Client: My target is an iron-sulfur cluster biosynthesis family protein from Anaerobacillus, possibly just one domain of it: MQITFSIDAQNYLNGLINKDEIFVLFYDTEDCGCAVNGIPLLNIELESSKGDLVKIDTNAFELYMFKKDMIFFDDDMRIHYENNQLRLSSDFQIYTPNLAVRRMERH

My starting binder is a nanobody: EVQLVESGGGLVQAGGSLRLSCAASGSLPGIRNMGWYRQAPGKQRVVVASIDSGGTTDYSNSVKGRFTISRDNAKNTVYLQMNSLKPEDTAVYYCWLKKRSGTTYWGQGTQVTVSS

Structure prediction before any mutation:
Amino acid sequence: MQITFSIDAQNYLNGLINKDEIFVLFYDTEDCGCAVNGIPLLNIELESSKGDLVKIDTNAFELYMFKKDMIFFDDDMRIHYENNQLRLSSDFQIYTPNLAVRRMERH
Amino acid sequence: EVQLVESGGGLVQAGGSLRLSCAASGSLPGIRNMGWYRQAPGKQRVVVASIDSGGTTDYSNSVKGRFTISRDNAKNTVYLQMNSLKPEDTAVYYCWLKKRSGTTYWGQGTQVTVSS
């Protein structure tokens, strides 16, 4: 599994992330187990939070995922910056034209 | 260990061209991608161009159509052809190389100055 960031996405996200932080690609599903209702999110988390997460190969950032979330995504993905928004896609589908970026605290 | 050596910077008139070179040496297997970033005085670094191991290129919107990145696989060298240069292209240009292991290496930089 790998994620390629466009240069404009890299320059945008470099303005948001701090040195001690990582990205986590999160797939938010309802408790009903309805995978088709999931929403991908890009969380900014502390590097110290990476312990249980799976490291994803990227051309730019340190990026991680929960192992359980990986099944919702294709093996080769792209994050582009278009129309002042991040777009997450693969060759087979557009996951979202507006990938939200949030800074999350985890307990 | 990877070493990166940039060359080709200099002073050029607006509308002119320069070609930057970045030669990579050392422990080269496992290259993910290479590219260029620049830093102008008092500004943050910006990534301007990249090329991956399969030859796929990308550019920032500010340089599309003017800059072309290319790679000579036999020499482990990346080039940045910069055409139609503008005063705002004035910066120190740094080559970078990312390994699939996640390690990133940077060169010492080469100055590009575009006079009006």
């Amino acid at each position: 599994m790998q994620i390629t960031f466009s240069i404009d996405a890299q320059n945008y996200l470099n303005g948001l992330i701090n040195k001690d932080e990582i990205f986590v690609l999160f797939y938010d599903t309802e408790d009903c187990g309805c995978a088709v209702n999931g929403i991908p999110l890009l969380n900014i988390e502390l590097e110290s939070s990476k312990g249980d997460l799976v490291k994803i190969d990227t051309n730019a950032f340190e990026l991680y995922m929960f192992k359980k979330d990986m099944i919702f995504f294709d093996d080769d993905m792209r994050i582009h910056y278009e129309n002042n928004q991040l777009r997450l896609s693969s060759d087979f589908q557009i996951y979202t034209p507006n990938l939200a970026v949030r800074r999350m605290e985890r307990h | 260990e990877v070493q990166l050596v940039e060359s080709g910077g200099g002073l050029v008139q607006a509308g002119g061209s320069l070609r930057l070179s970045c030669a990579a040496s050392g422990s080269l297997p496992g290259i993910r991608n290479m590219g260029w970033y620049r830093q102008a005085p008092g500004k943050q670094r910006v990534v301007v161009a990249s090329i991956d191991s399969g030859g796929t290129t990308d550019y920032s919107n500010s340089v599309k159509g003017r800059f072309t990145i290319s790679r000579d696989n036999a020499k482990n060298t990346v080039y940045l052809q910069m055409n139609s240069l503008k005063p705002e292209d004035t910066a120190v240009y740094y080559c970078w190389l990312k390994k699939r292991s996640g390690t990133t290496y940077w060169g010492q930089g080469t100055q590009v100055t575009v006079s009006s």

How does it sit?

Consultant: Every structure and outcome here is a computer prediction, with nothing measured experimentally. Numbering runs sequentially along each chain, without an antibody scheme.

The binder covers two patches. At a target loop, CDR1's Arg32 and CDR3's Arg100 form salt bridges with Asp57. Binder Asn33 hydrogen-bonds to the backbone of target Asn59, and binder Lys98 to that of Ala60. At a target helix, framework Val47 and CDR2's Asp58 rest against Ile7, while framework Asn61 hydrogen-bonds to Asp8.

Client: The first trial makes the binder mutations Y59F, K98R, R100W and T103E. How does it fare?

Consultant: It is predicted to be advantageous and becomes the reference, the best design so far. Arg98 keeps lysine's contacts with target Asn59 and Ala60. Trp100 gives up the Asp57 salt bridge and grazes target Gln2. Binder Arg32 also loses its salt bridge but gains a hydrogen bond to Gln2. Phe59 only brushes the target helix, and Glu103 makes no lasting contact. These contacts don't readily explain the gain.

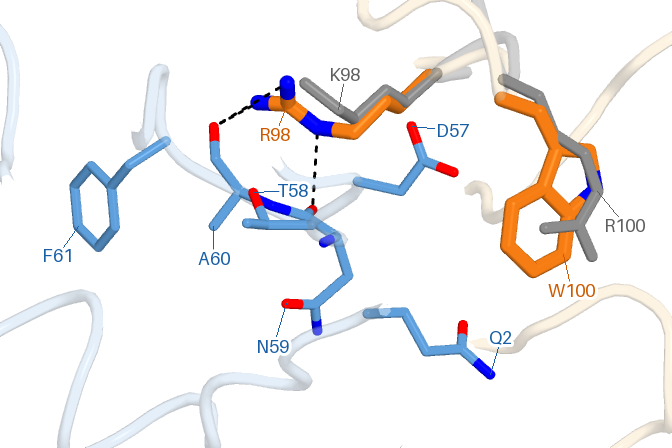
K98R and R100W near target Gln2 and Asp57 to Phe61, with old side chains gray, new ones orange and target residues blue. Here and below, any dashes link polar atoms that lie close in one sampled model; only those that persist from model to model count as bonds in the text.

Client: What if F59Y and R98K restore those starting residues?

Consultant: That comes out behind in the prediction. Tyr59 brushes the helix as phenylalanine does. Lys98 hydrogen-bonds to the backbone of target Thr58 but loses Ala60. Arginine's broader tip may span this loop better, though the two mutations aren't separated.

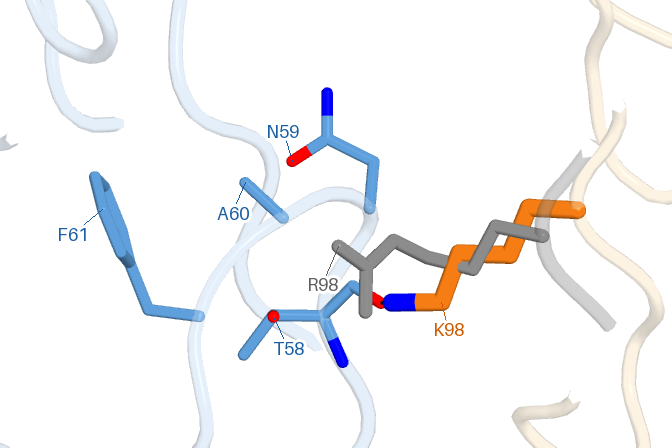
R98K beside target Thr58, Asn59, Ala60 and Phe61.

Client: What about M34E with S101G?

Consultant: This is expected to be a much stronger binder, and both mutations carry into the new reference. Position 34 has no stable target contact before or after. Ser101 only skims target Lys55, whereas Gly101 hydrogen-bonds through its backbone to Lys55 and Asp57. Binder Arg32 gains hydrogen bonds to target Thr4 and the backbones of Ile3 and Asp57. Glycine's flexibility plausibly lets CDR3 settle closer, although Glu34 could contribute indirectly.

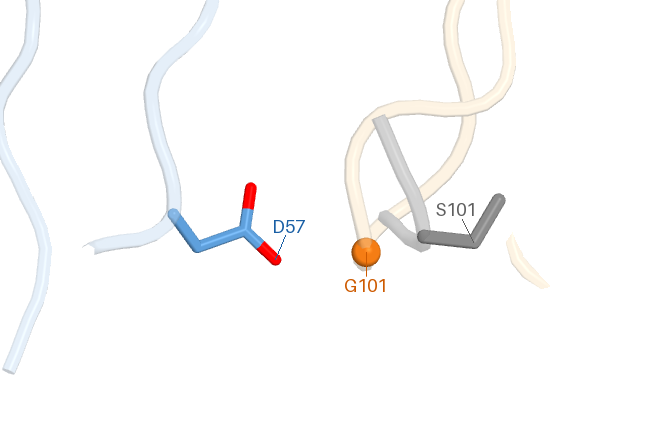
S101G beside target Asp57.

Client: How do S50R, R98H, G101P and G102R do?

Consultant: They are predicted to be very damaging, and no reliable binding arrangement emerges. In the reference, Arg98 hydrogen-bonds to the backbones of target Thr58 and Phe61, which the shorter histidine may not reach. Proline stiffens the chain and lacks glycine's backbone NH. The new arginines also add bulk where small residues lie near the target. Any of these could be responsible.

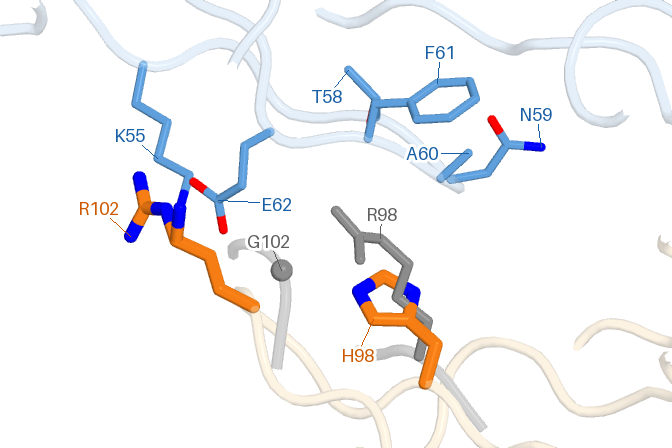
R98H and G102R near target Lys55 and Thr58 to Glu62.

Client: And D58W with W100H?

Consultant: The pair comes out far behind, with the binder's placement left uncertain. Binder Asp58 normally hydrogen-bonds to the backbone of target Ile7, and a bulky tryptophan may not fit there. Histidine at 100 also offers less surface than the tryptophan lying against target Gln2 and Asp57.

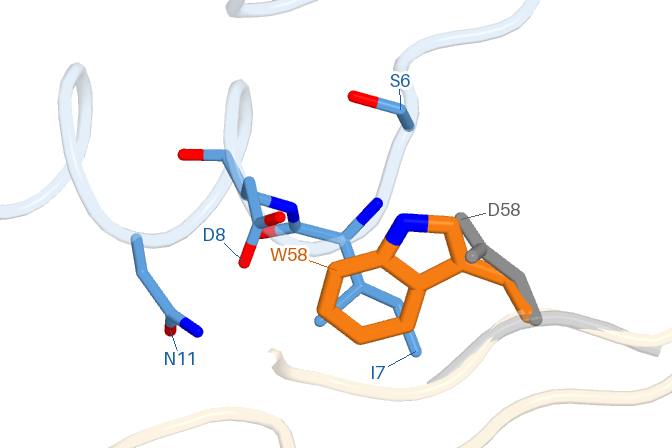
D58W, laid onto the earlier design's pose, near target Ser6, Ile7, Asp8 and Asn11.

Client: Suppose we combine R32H, F59Y, R98K and W100F.

Consultant: That is expected to hurt badly. The reference's Arg32 ties the target's first strand to its loop, with hydrogen bonds to both and a salt bridge to Asp57. His32 merely rests against target Asn59. Lys98 loses arginine's backbone hydrogen bonds, Phe100 only skims Gln2 and Asp57, and Tyr59 stays marginal. Much of the hold on the loop goes at once.

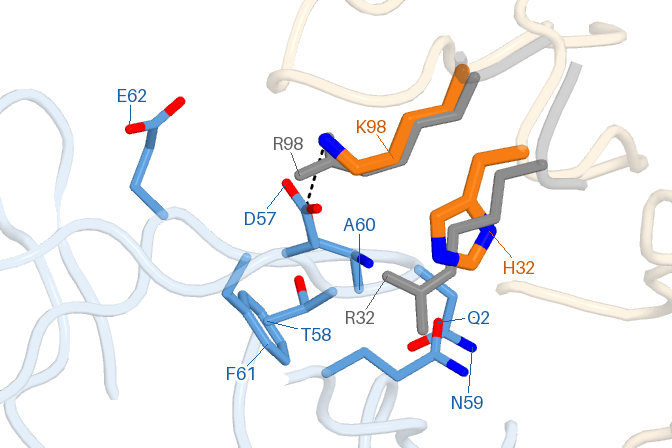
R32H and R98K near target Gln2 and Asp57 to Glu62.

Client: What happens with P29D, R32H, F59Y and G101S?

Consultant: The variant is expected to be a weaker binder. His32 again keeps only target Asn59. Ser101 retains the backbone hydrogen bond to Lys55 but not Asp57, and binder Trp100 loses its packing. Asp29 makes no lasting contact, and Tyr59 changes little. The setback is smaller than in the previous trial, perhaps because Arg98 remains.

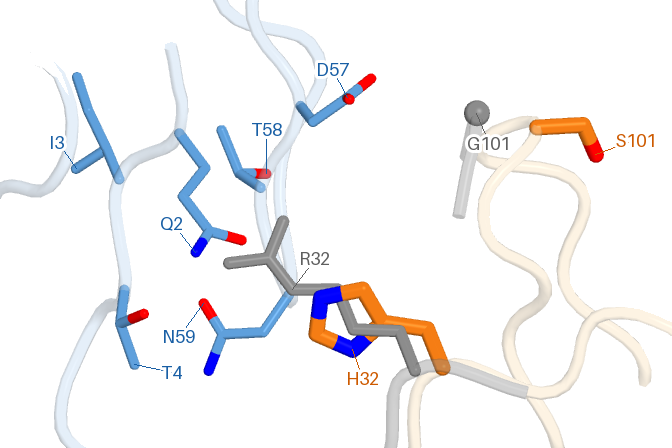
R32H and G101S near target Gln2 to Thr4 and Asp57 to Asn59.

Client: How about G30N, F59Y, R98K and G101D?

Consultant: These come out far behind in the prediction. Asp101 loses glycine's hydrogen bonds, possibly because its negative charge is unwelcome near target Asp57. Lys98 holds Thr58 and Asn59 but releases Ala60 and Phe61. Binder Arg32, though unchanged, loses its hydrogen bonds to Ile3, Thr4 and the Asp57 backbone, suggesting that CDR1 and CDR3 seat together. Asn30 and Tyr59 offer little or no contact.

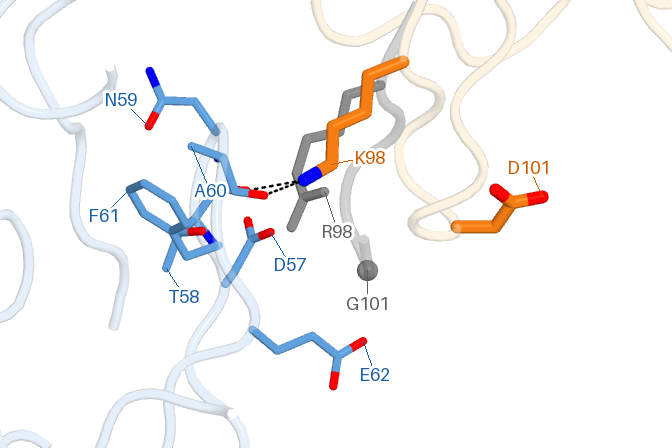
R98K and G101D near target Asp57 to Glu62.

Client: What do R32N, N33S, F59I and R98W give?

Consultant: They are predicted to be severely damaging, with no dependable model of the complex. Asparagine lacks Arg32's reach and charge, serine may fall short of the target Asn59 backbone, and tryptophan cannot reproduce Arg98's hydrogen bonding. The part played by Ile59 is unclear.

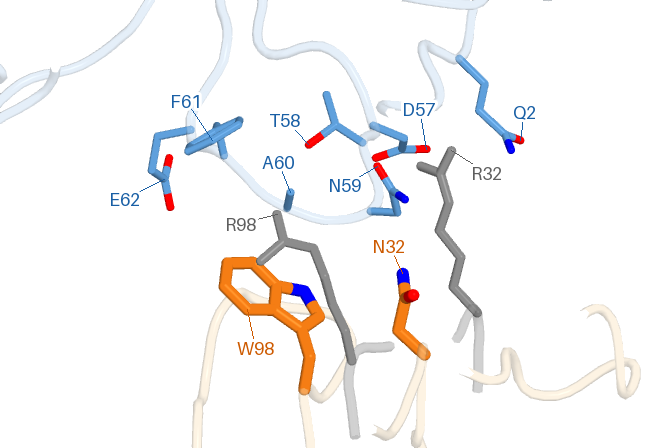
R32N and R98W near target Gln2 and Asp57 to Glu62.

Client: And aromatic rings at both sites, R32F and R98Y?

Consultant: A much weaker binder is expected, and again its position is unresolved. Both arginines reach backbone groups on the target, probably donating hydrogen bonds to carbonyl oxygens. Phenylalanine's ring cannot do that, and tyrosine offers only a hydroxyl on a rigid frame.

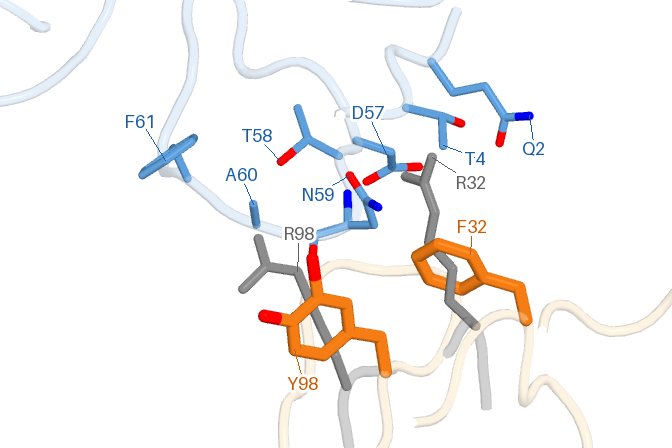
R32F and R98Y near target Gln2, Thr4 and Asp57 to Phe61.

Client: What about the conservative pair R98K and W100F?

Consultant: It is expected to hurt. Lys98 lies along target Thr58, Asn59 and Ala60 without arginine's hydrogen bonds, and Phe100 makes only glancing contact. Binder Arg32 and Gly101 lose hydrogen bonds to the Asp57 backbone and Lys55, respectively. Preserving charge and aromatic character apparently isn't enough.

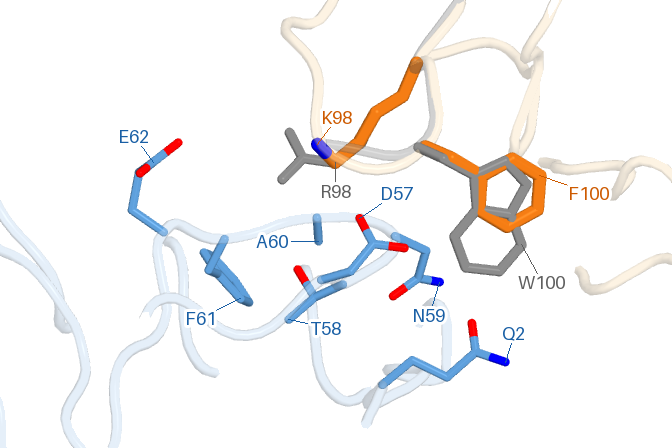
R98K and W100F near target Gln2 and Asp57 to Glu62.

Client: How does a trial of R32K, N33T, F59Y and R98S turn out?

Consultant: It comes out far behind. Lys32 keeps the salt bridge to target Asp57 and the Thr58 backbone hydrogen bond, but loses the first strand. Thr33 and Ser98 have no persistent contact, and Tyr59 remains peripheral. Binder Trp100 loses its packing and Gly101 releases Lys55. The salt bridge seems unable to compensate.

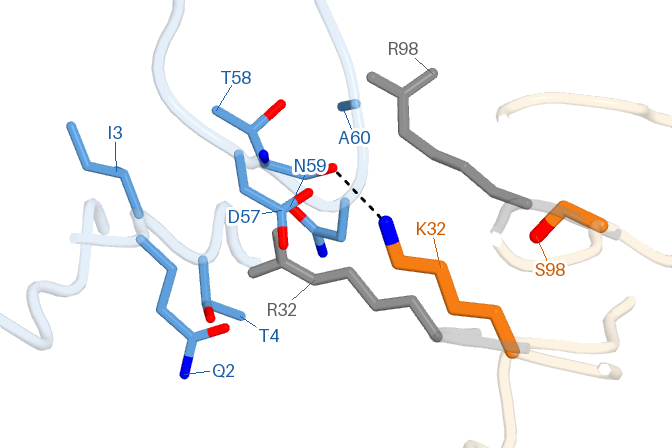
R32K and R98S near target Gln2 to Thr4 and Asp57 to Ala60.

Client: And R98I with W100H?

Consultant: Those are predicted to be strongly damaging. Ile98 still touches target Asn59 and Ala60, but its side chain cannot hydrogen-bond. His100 gains a hydrogen bond to Asp57 while losing Gln2, and binder Asn33 loses its bond to the Asn59 backbone. This suggests the loop needs polar partners as well as packing.

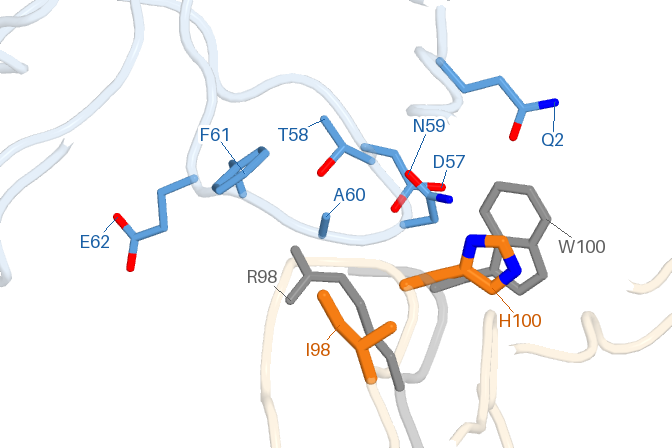
R98I and W100H near target Gln2 and Asp57 to Glu62.

Client: What if R32F, R98T, W100R and G102R move the arginines elsewhere?

Consultant: That is expected to hurt greatly, and the binder finds no convincing placement. Net charge is unchanged, and the new arginines occupy positions that lie near target Asp57 in the reference. Yet the side chains bonding to the target's backbone from 32 and 98 are gone, so where the charge sits probably matters more than its total.

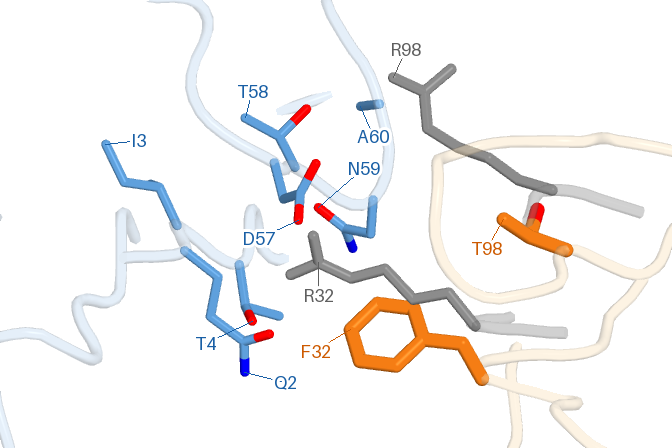
R32F and R98T near target Gln2 to Thr4 and Asp57 to Ala60.

Client: How do F59H and R98Y compare with the reference?

Consultant: They are expected to make a far weaker binder. Tyr98 hydrogen-bonds to the target Thr58 backbone but loses Ala60 and Phe61, and binder Asn33 again loses its hydrogen bond. His59 only grazes target Ile7. The ring at 98 may unsettle the loop contacts, though histidine could share the blame.

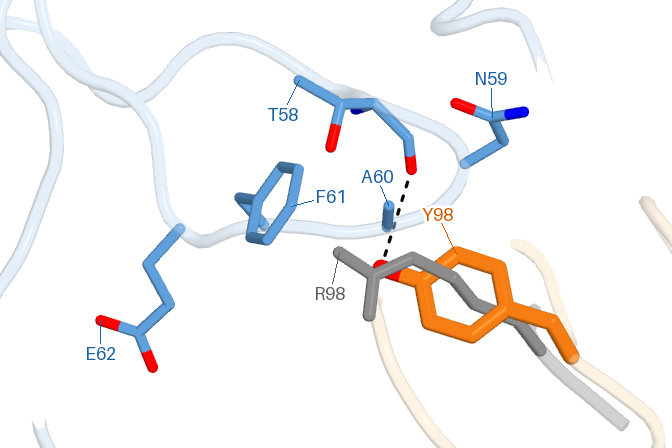
R98Y beside target Thr58 to Glu62.

Client: What about S50Y and D58N in CDR2?

Consultant: They come out far behind in the prediction, despite new contacts. Where serine only brushes target Ile7, Tyr50 presses against it and hydrogen-bonds to Asn59 and the Phe5 backbone. Binder Arg98 also gains a bond to the Ala60 backbone. However, Asn58 loses aspartate's hydrogen bond to the Ile7 backbone, and binder Asn61 loses its backbone bond to Asp8. Aspartate may be better at accepting an exposed NH at the helix's start, or tyrosine may shift the fit.

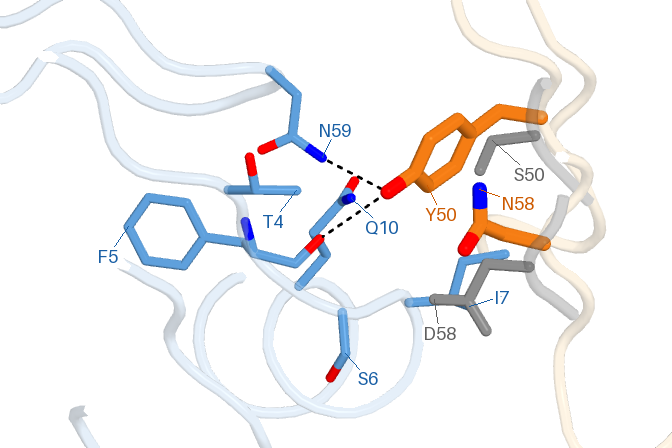
S50Y and D58N near target Thr4 to Ile7, Gln10 and Asn59.

Client: Which design is best overall?

Consultant: The third trial's, carrying M34E, Y59F, K98R, R100W, S101G and T103E. It is expected to be a much stronger binder than the start, and its interface is confidently modelled. Its sequence is: EVQLVESGGGLVQAGGSLRLSCAASGSLPGIRNEGWYRQAPGKQRVVVASIDSGGTTDFSNSVKGRFTISRDNAKNTVYLQMNSLKPEDTAVYYCWLRKWGGETYWGQGTQVTVSS

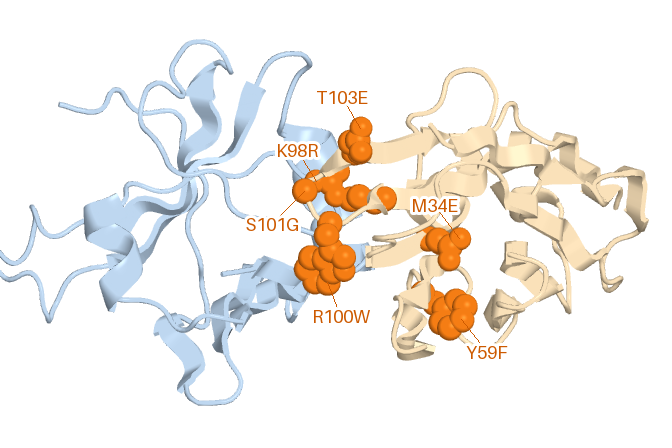
The whole final complex, with the target pale blue, the binder pale orange and side chains that differ from the start as orange spheres.

Client: So what does this target want from a binder?

Consultant: The predictions favor long hydrogen-bond donors facing its loop: binder Arg32 linking the first strand to Asp57 and Thr58, and Arg98 reaching the Thr58 and Phe61 backbones. Asn33 adds a polar hold on target Asn59. They also favor a broad tryptophan at 100 against Gln2 and Asp57, and a flexible glycine at 101. At the target helix, they favor keeping binder Val47 and Asp58 against Ile7, and Asn61 at Asp8. The case for binder Phe59, Glu34 and Glu103 is less clear, since they have little or no contact.

The predictions disfavor replacing either arginine, even with lysine, putting proline or aspartate at 101, and adding bulk at 50 or 58. Because every trial combines mutations, each single-position preference remains an inference.